User: Which surface of the target does this antibody Fv cover?
The target, a phosphopantetheine attachment site from Fontibacillus: MSDINKFMSILKIIMETESINFLLDNPEVDLREHGLTSIKFIQLSTLIEEAYGIVFSDLDLLFDSFCSVSKIMTMLSKYEVILN
The starting Fv: VH: QVQLQQSDAELVKPGASVKISCKASGYTFTSYYMHWVKQKPEQGLEWIGYIAPANGRTKYNEKFKGKATLTADKSSSTAYMQLNSLTSEDSAVYFCKMRNYHYWGQGTTLTVSS VL: DIVMTQSQKFMSTSLGNRVSVTCKASQNVLNNVAWFQQKPGQSPKTLIYSGSYRASGVPDRFTGSGSGTDFTLTINNVQSEDLAEYFCQQDFTTQLTFGGGTKLEIK

Predicted starting complex, target first:
């Protein structure tokens, strides 16, 4: 439903890396091993909420649920946001 | 089926305040932003702001800061917009809309008579 | 702020024709554009979102195209019920902005 390029832009801002394509090509990679901190997780979730007009519930807003691209895509699908 | 039911048209005097409601059904109210939009004839659409119903977080167009106050009641799945210090420039149709582009309320016409 | 410009304020056409409504963003918004139809006296109705995806219940004759800064809503086989005003909107930023609208007349 939504353009994956918006998500790529958000992820690039948060991860502060030029290697975004590696993370997208390897969606199971643990983002915590590539610089995702708990502070950056909060920033990431906020940017995603604003970009797609959604509000993550307290039960969904867990660091472990956002620590890989595949987990973020699964989380977004709960809110009817599909990255293609 | 998503529905956004807005309160009835208002006729008010300058200097008064009004509170417009938007009752949501057919989806999880707390999971999505509620936006408010102003439409005047021949002037198009202006974004007023949004509210995140789960936590009350708001963001406003600078033009409407001090004019509009957005609130939400989770228990009744209803969003509200209060407009203060009304003038004839506030006469317009006001819409609530869910998420960034998905669903619109039917509109509430506000007429501020001098 | 991102300015959305619809250069054509009015368009006139005949039943069965194809028309194209254009919208230009003042900066790259990727695919983050929606199109709305507003009939006289009614609220807007979403036709297209994310540049090219058709909303539920919208006829196949409505198509969206473009990305970046230039966007087009195409109406094929125009019907009498298409008498309306058409608006684009960007949602690349949290401050939503709208095009000025294009009124379609059907003769």
């Amino acid at each position: 439903m939504s353009d994956i390029n918006k998500f790529m832009s958000i992820l690039k801002i948060i991860m502060e890396t030029e290697s975004i394509n590696f993370l997208l090509d390897n969606p199971e990679v643990d983002l915590r091993e590539h610089g995702l901190t708990s502070i950056k997780f909060i920033q990431l979730s906020t940017l995603i909420e604003e970009a797609y007009g959604i509000v993550f519930s307290d039960l969904d807003l867990l660091f472990d649920s956002f620590c890989s691209v595949s987990k973020i895509m699964t989380m977004l699908s709960k809110y009817e946001v599909i990255l293609n | 089926q998503v529905q956004l039911q807005q309160s009835d048209a208002e006729l008010v005097k300058p200097g008064a305040s009004v509170k417009i409601s938007c009752k949501a059904s057919g989806y999880t109210f707390t999971s999505y932003y509620m936006h408010w939009v102003k439409q005047k004839p021949e002037q198009g659409l202006e974004w007023i702001g949004y509210i995140a119903p789960a936590n009350g977080r708001t963001k406003y167009n600078e033009k409407f800061k001090g004019k509009a106050t957005l609130t939400a009641d989770k228990s009744s799945s209803t969003a509200y917009m209060q407009l203060n210090s009304l003038t004839s420039e506030d006469s317009a149709v006001y819409f609530c809309k869910m998420r960034n582009y998905h669903y619109w309320g039917q509109g509430t016409t506000l007429t501020v008579s001098s | 702020d991102i300015v959305m410009t619809q250069s054509q304020k009015f368009m006139s056409t005949s039943l069965g024709n194809r028309v194209s409504v254009t919208c230009k963003a003042s900066q790259n918004v990727l695919n983050n554009v929606a199109w709305f139809q507003q009939k006289p006296g009614q609220s807007p109705k979403t036709l297209i979102y994310s540049g090219s995806y058709r909303a539920s219940g919208v006829p196949d004759r409505f198509t969206g195209s473009g990305s970046g800064t230039d966007f087009t809503l195409t109406i094929n086989n125009v019907q009498s019920e298409d008498l309306a005003e058409y608006f684009c909107q960007q949602d690349f930023t949290t401050q939503l902005t709208f095009g000025g609208g294009t009124k379609l007349e059907i003769k």

Expert: It covers the N-terminus through K6, an acidic helix end and loop spanning E49 to V55, and the region around Y79. Numbering is sequential along the target, heavy chain (HC) and light chain (LC). All structures and outcomes here are computed, and none has been tested experimentally.

User: What does T to L at position 94, in LC CDR3, do?

Expert: It ranks lower than the start, which remains the incumbent. Threonine only grazes target E50, and leucine yields no reliable pose. A larger, greasy side chain may sit poorly beside that carboxylate.

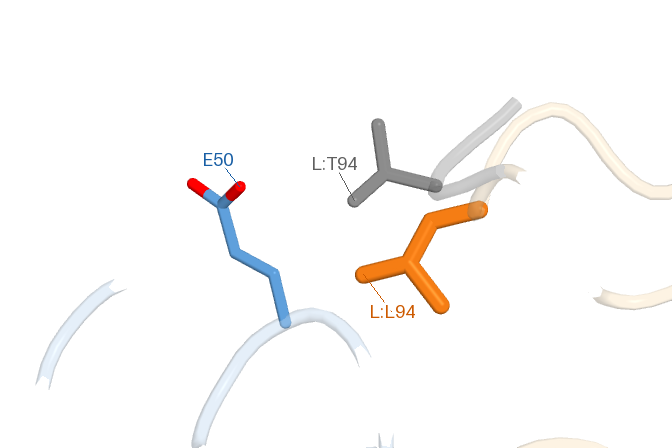
LC T to L at position 94 near target E50, with the old side chain gray, the new one orange and target residues blue. Throughout, dashed lines are the polar contacts of just the one model drawn; a bond that most other predictions lack is treated as absent in the text.

User: And Y to F at position 33, in HC CDR1?

Expert: This ranks higher and becomes the incumbent. The ring still lies against target E50, G53 and V55, keeps its backbone hydrogen bond with G53, and also touches E49. HC Y50 gains a hydrogen bond to E50, and HC A52 meets V55. Removing the hydroxyl may let these neighbors settle closer.

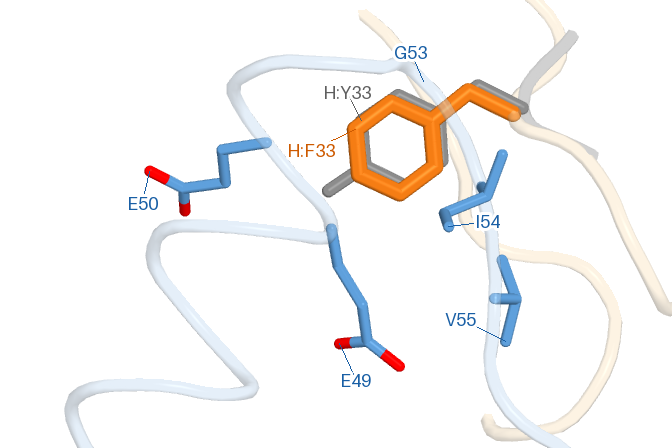
HC Y to F at position 33, with target E49, E50, G53 and V55.

User: How does N to Q at position 100, in HC CDR3, fare?

Expert: The mutation is computed to be unfavorable. Asparagine hydrogen-bonds to the target's A51 backbone, whereas the longer glutamine just brushes Y52, E80 and V81. The salt bridge from LC D91 to target K6 also disappears.

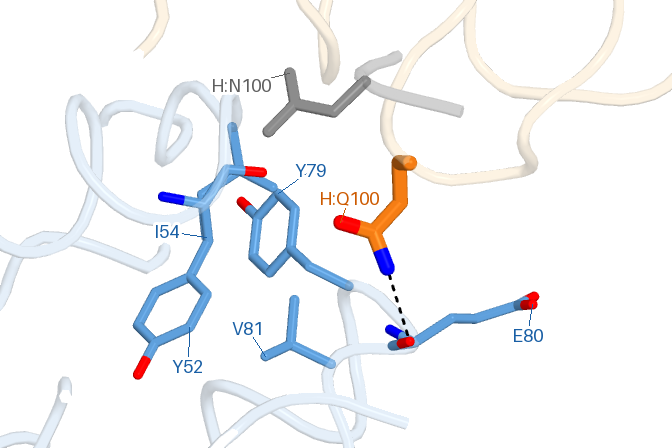
HC N to Q at position 100, with the old binder laid onto the new pose, near target Y52, E80 and V81.

User: What about Y to W at position 32, in HC CDR1?

Expert: It ranks far lower. Tyrosine rests against target I54 and hydrogen-bonds to the Y79 backbone. Tryptophan gives no dependable pose, perhaps because it is bulkier and lacks the hydroxyl.

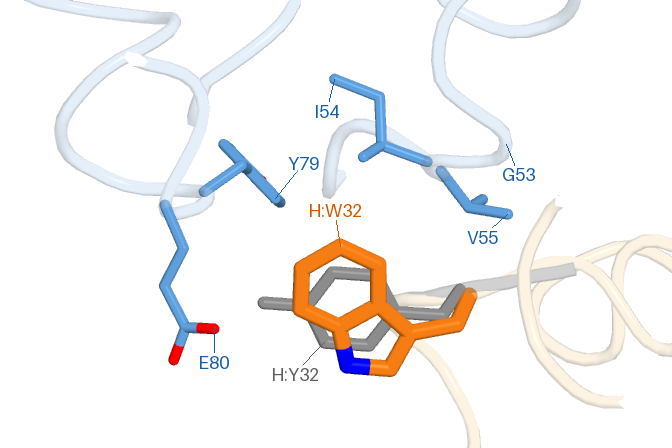
HC Y to W at position 32, with target I54 and Y79.

User: The next round pairs HC S to I at position 31 with LC N to F at position 31, both in CDR1. What happens?

Expert: Together they are predicted to weaken binding greatly. HC S31 pairs backbones with target V55 and touches Y79, while LC N31 contacts S2. With both polar residues made hydrophobic, the pose becomes uncertain, and neither mutation can be singled out.

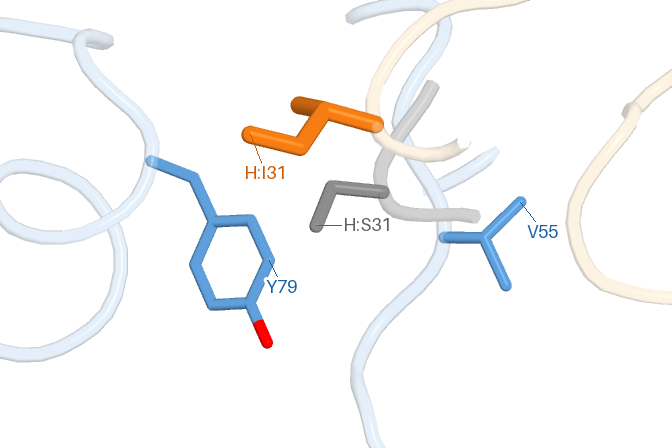
HC S to I at position 31, with target V55 and Y79.

User: And D to S at position 91 with F to R at position 92, in LC CDR3?

Expert: The pair ranks much lower. LC D91 holds target K6 through a salt bridge and a backbone hydrogen bond, while LC F92 has no stable contact. No trustworthy pose remains. Removing an acid and adding a base near a lysine may be the cause.

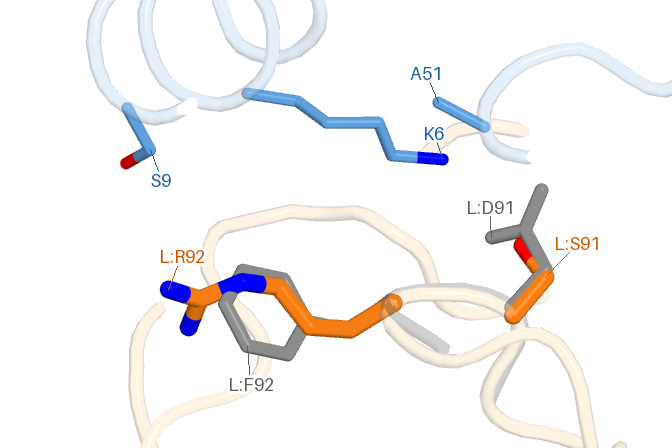
LC D to S at position 91 and F to R at position 92, laid onto the earlier pose, near target K6.

User: What about T to W at position 30 with F to Y at position 33, in HC CDR1?

Expert: This combination is computed to be unfavorable. Position 30 skims target V55 either way, and tyrosine keeps phenylalanine's contacts. However, HC Y50 loses its bond to E50, and HC A52 leaves V55. That fits the earlier preference for phenylalanine, though tryptophan may contribute.

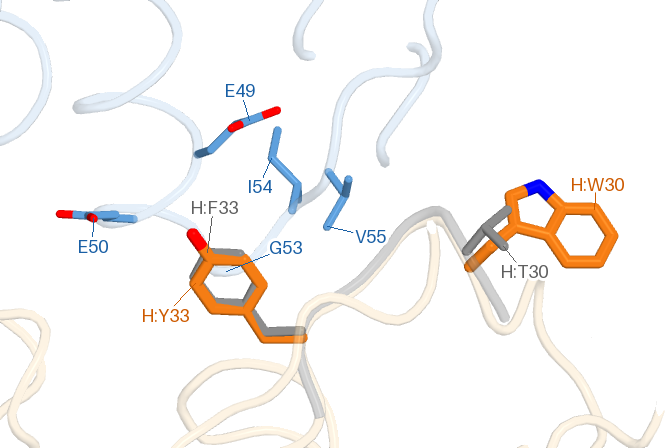
HC T to W at position 30 and F to Y at position 33, with target E50, G53 and V55.

User: Suppose HC takes A to V at position 52 and LC takes S to R at position 50, both in CDR2?

Expert: The design ranks lower. The pose shifts: HC position 52 slides from target V55 to the fringe of I82, and LC position 50 trades a backbone hydrogen bond with S2 for contact with V55. HC R99 gains a salt bridge to E80, but HC R57 loses its bridge to E49. Either larger side chain could drive the shift.

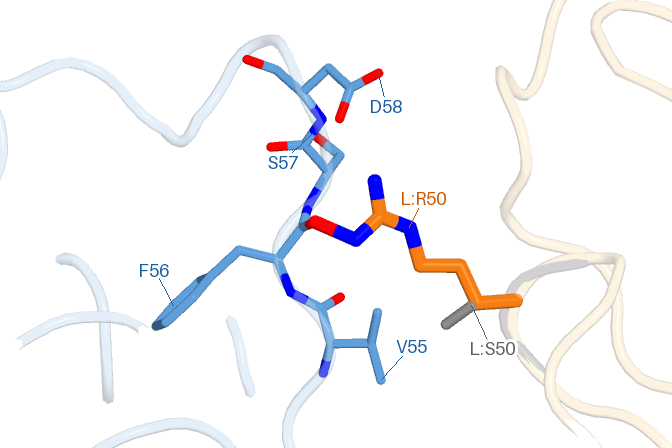
LC S to R at position 50, with the old binder laid onto the new pose, near target V55.

User: How about R to Y at position 57, in HC CDR2?

Expert: That is predicted to weaken binding. Arginine forms a salt bridge with target E49, while tyrosine scarcely reaches E50. This acidic patch seems to prefer a positive partner.

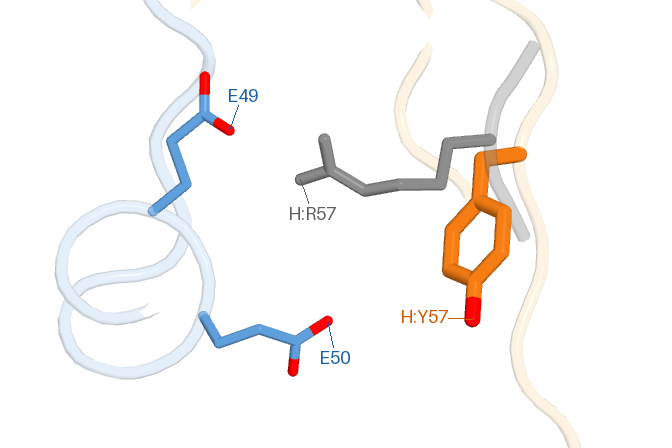
HC R to Y at position 57, with target E49 and E50.

User: And R to H at position 99, in HC CDR3?

Expert: It ranks higher, giving a new incumbent. Arginine's hydrogen bond to the target's Y52 backbone gives way to histidine lying against G53. HC R57 adds a salt bridge to E50 and LC F92 a backbone hydrogen bond to K6, although HC N100 releases A51. The compact ring may fit this loop more easily.

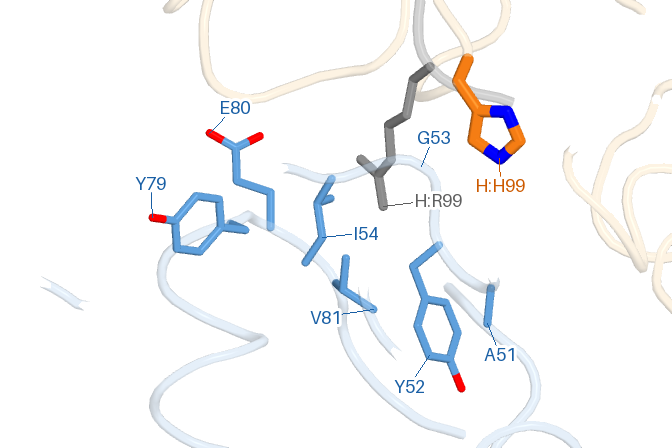
HC R to H at position 99, with target A51, Y52 and G53.

User: What does D to R at position 91, in LC CDR3, do?

Expert: It is computed to be strongly unfavorable. Aspartate's backbone hydrogen-bonds to target K6, but arginine hardly meets that lysine, and LC L30 loses it too. Charge repulsion is a plausible reason.

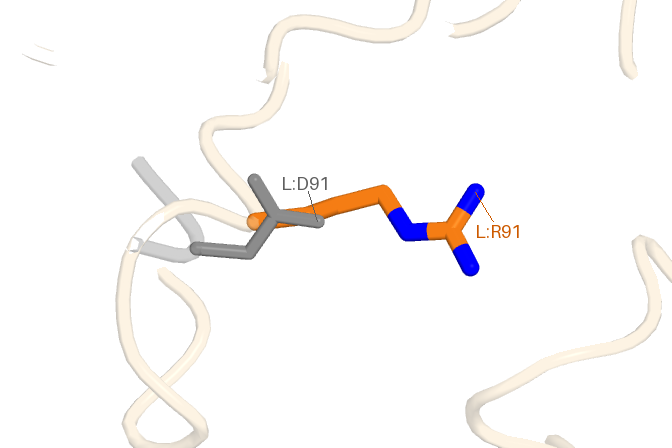
LC D to R at position 91, with no target residue close enough to draw.

User: Back in HC CDR1, what about Y to E at position 32?

Expert: The variant ranks far below the incumbent. Tyrosine now leans on both target I54 and Y79, keeping its hydrogen bond. Glutamate produces no credible pose, probably because it cannot replace the ring's packing.

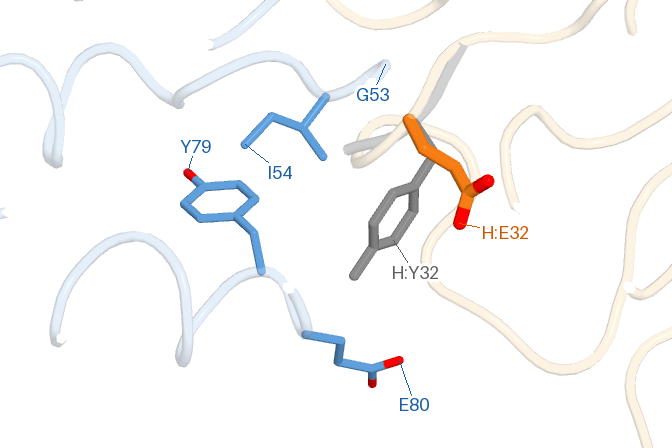
HC Y to E at position 32, with target I54, Y79 and E80.

User: And HC F to L at position 33 with HC N to D at position 100?

Expert: They are predicted to weaken binding substantially. Leucine keeps target G53 and V55 but loses E50, and HC Y32 stops packing against Y79. Position 100 has no persistent contact either way. The missing ring or the added charge near an acidic surface could be responsible.

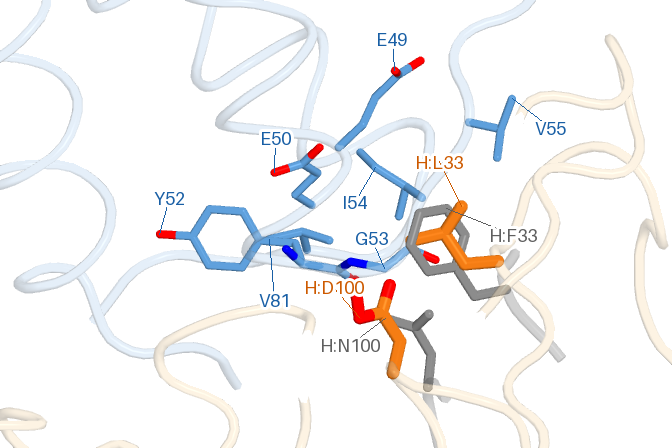
HC F to L at position 33 and N to D at position 100, with target E50, G53 and V55.

User: How does HC Y to R at position 32 compare?

Expert: It ranks far lower. Tyrosine's contacts with target I54 and Y79 give way to an unresolved pose. Since tryptophan and glutamate fare similarly, the site appears to want tyrosine's particular shape and hydroxyl.

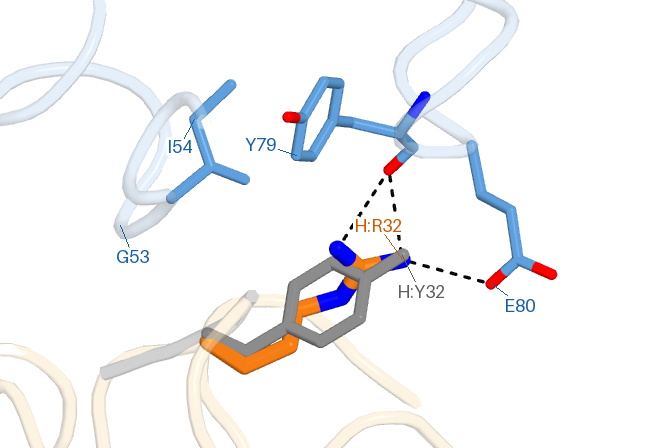
HC Y to R at position 32, with target I54, Y79 and E80.

User: What about LC N to S at position 31 with LC T to S at position 94?

Expert: This pair ranks far higher and takes over as incumbent. Where asparagine simply touches target D3, LC S31 hydrogen-bonds to it through backbone and side chain. Threonine already bonds to target E50, but LC S94 nestles against it and engages its backbone. HC R57 gives up its bridge to E50. Small serines may allow a closer approach, though their separate effects are unknown.

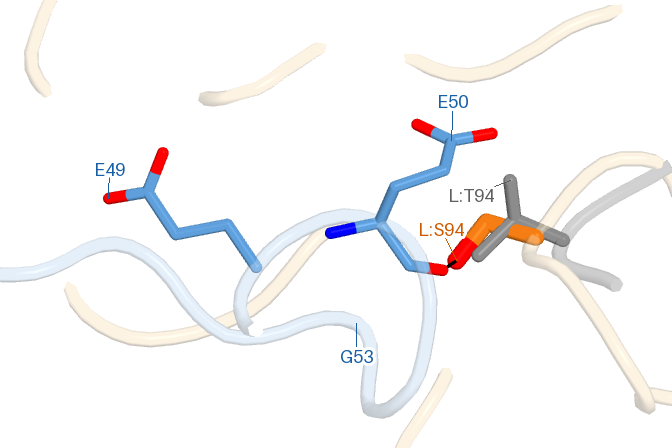
LC T to S at position 94, with target E49, E50 and G53.

User: And N to D at position 32, in LC CDR1?

Expert: The ranking is essentially unchanged, so the incumbent stays. A salt bridge replaces the hydrogen bond and packing with target K6, but LC S31 loses its bonds to D3, and LC Y53 its bond to N84. These changes may cancel out.

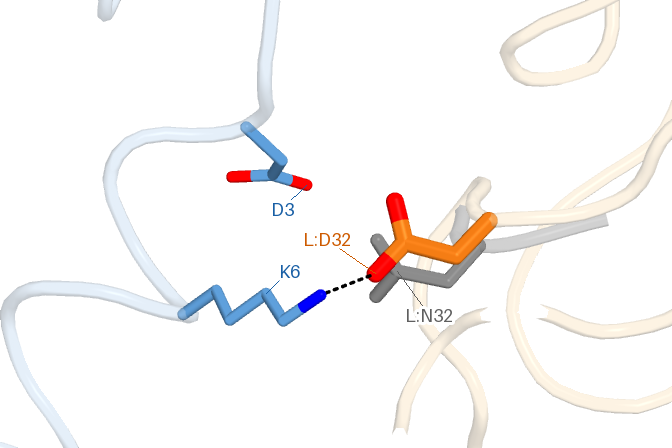
LC N to D at position 32, with target D3 and K6.

User: Which design is best overall, and what does this target want?

Expert: The best carries HC F33 and H99 with LC S31 and S94, and ranks far above the start with a confidently predicted interface.
Its sequence: VH: QVQLQQSDAELVKPGASVKISCKASGYTFTSYFMHWVKQKPEQGLEWIGYIAPANGRTKYNEKFKGKATLTADKSSSTAYMQLNSLTSEDSAVYFCKMHNYHYWGQGTTLTVSS VL: DIVMTQSQKFMSTSLGNRVSVTCKASQNVLSNVAWFQQKPGQSPKTLIYSGSYRASGVPDRFTGSGSGTDFTLTINNVQSEDLAEYFCQQDFTSQLTFGGGTKLEIK

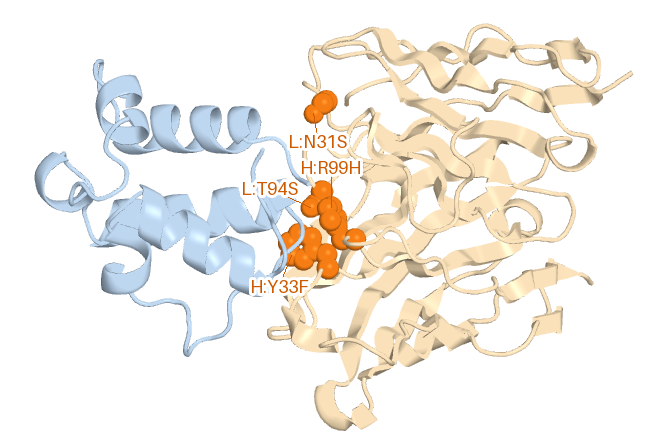
The final complex, with the target pale blue, the binder pale orange and side chains that differ from the start as orange spheres.

Around the target's central loop, the predictions favor rings: HC Y32 against I54 and Y79, HC F33 across E49, E50, G53 and V55, and HC H99 by Y52 and G53. They favor positive HC R57 opposite E49, and small serines at LC 31 and 94, tested together, for D3 and E50. Target K6 is best served by keeping LC D91, with asparagine or aspartate at LC 32.

They disfavor replacing HC Y32, putting a positive charge at LC 91, lengthening HC N100 and placing leucine at LC 94. Paired mutations also suggest caution with added bulk at position 31 of either chain, HC 52 and LC 50.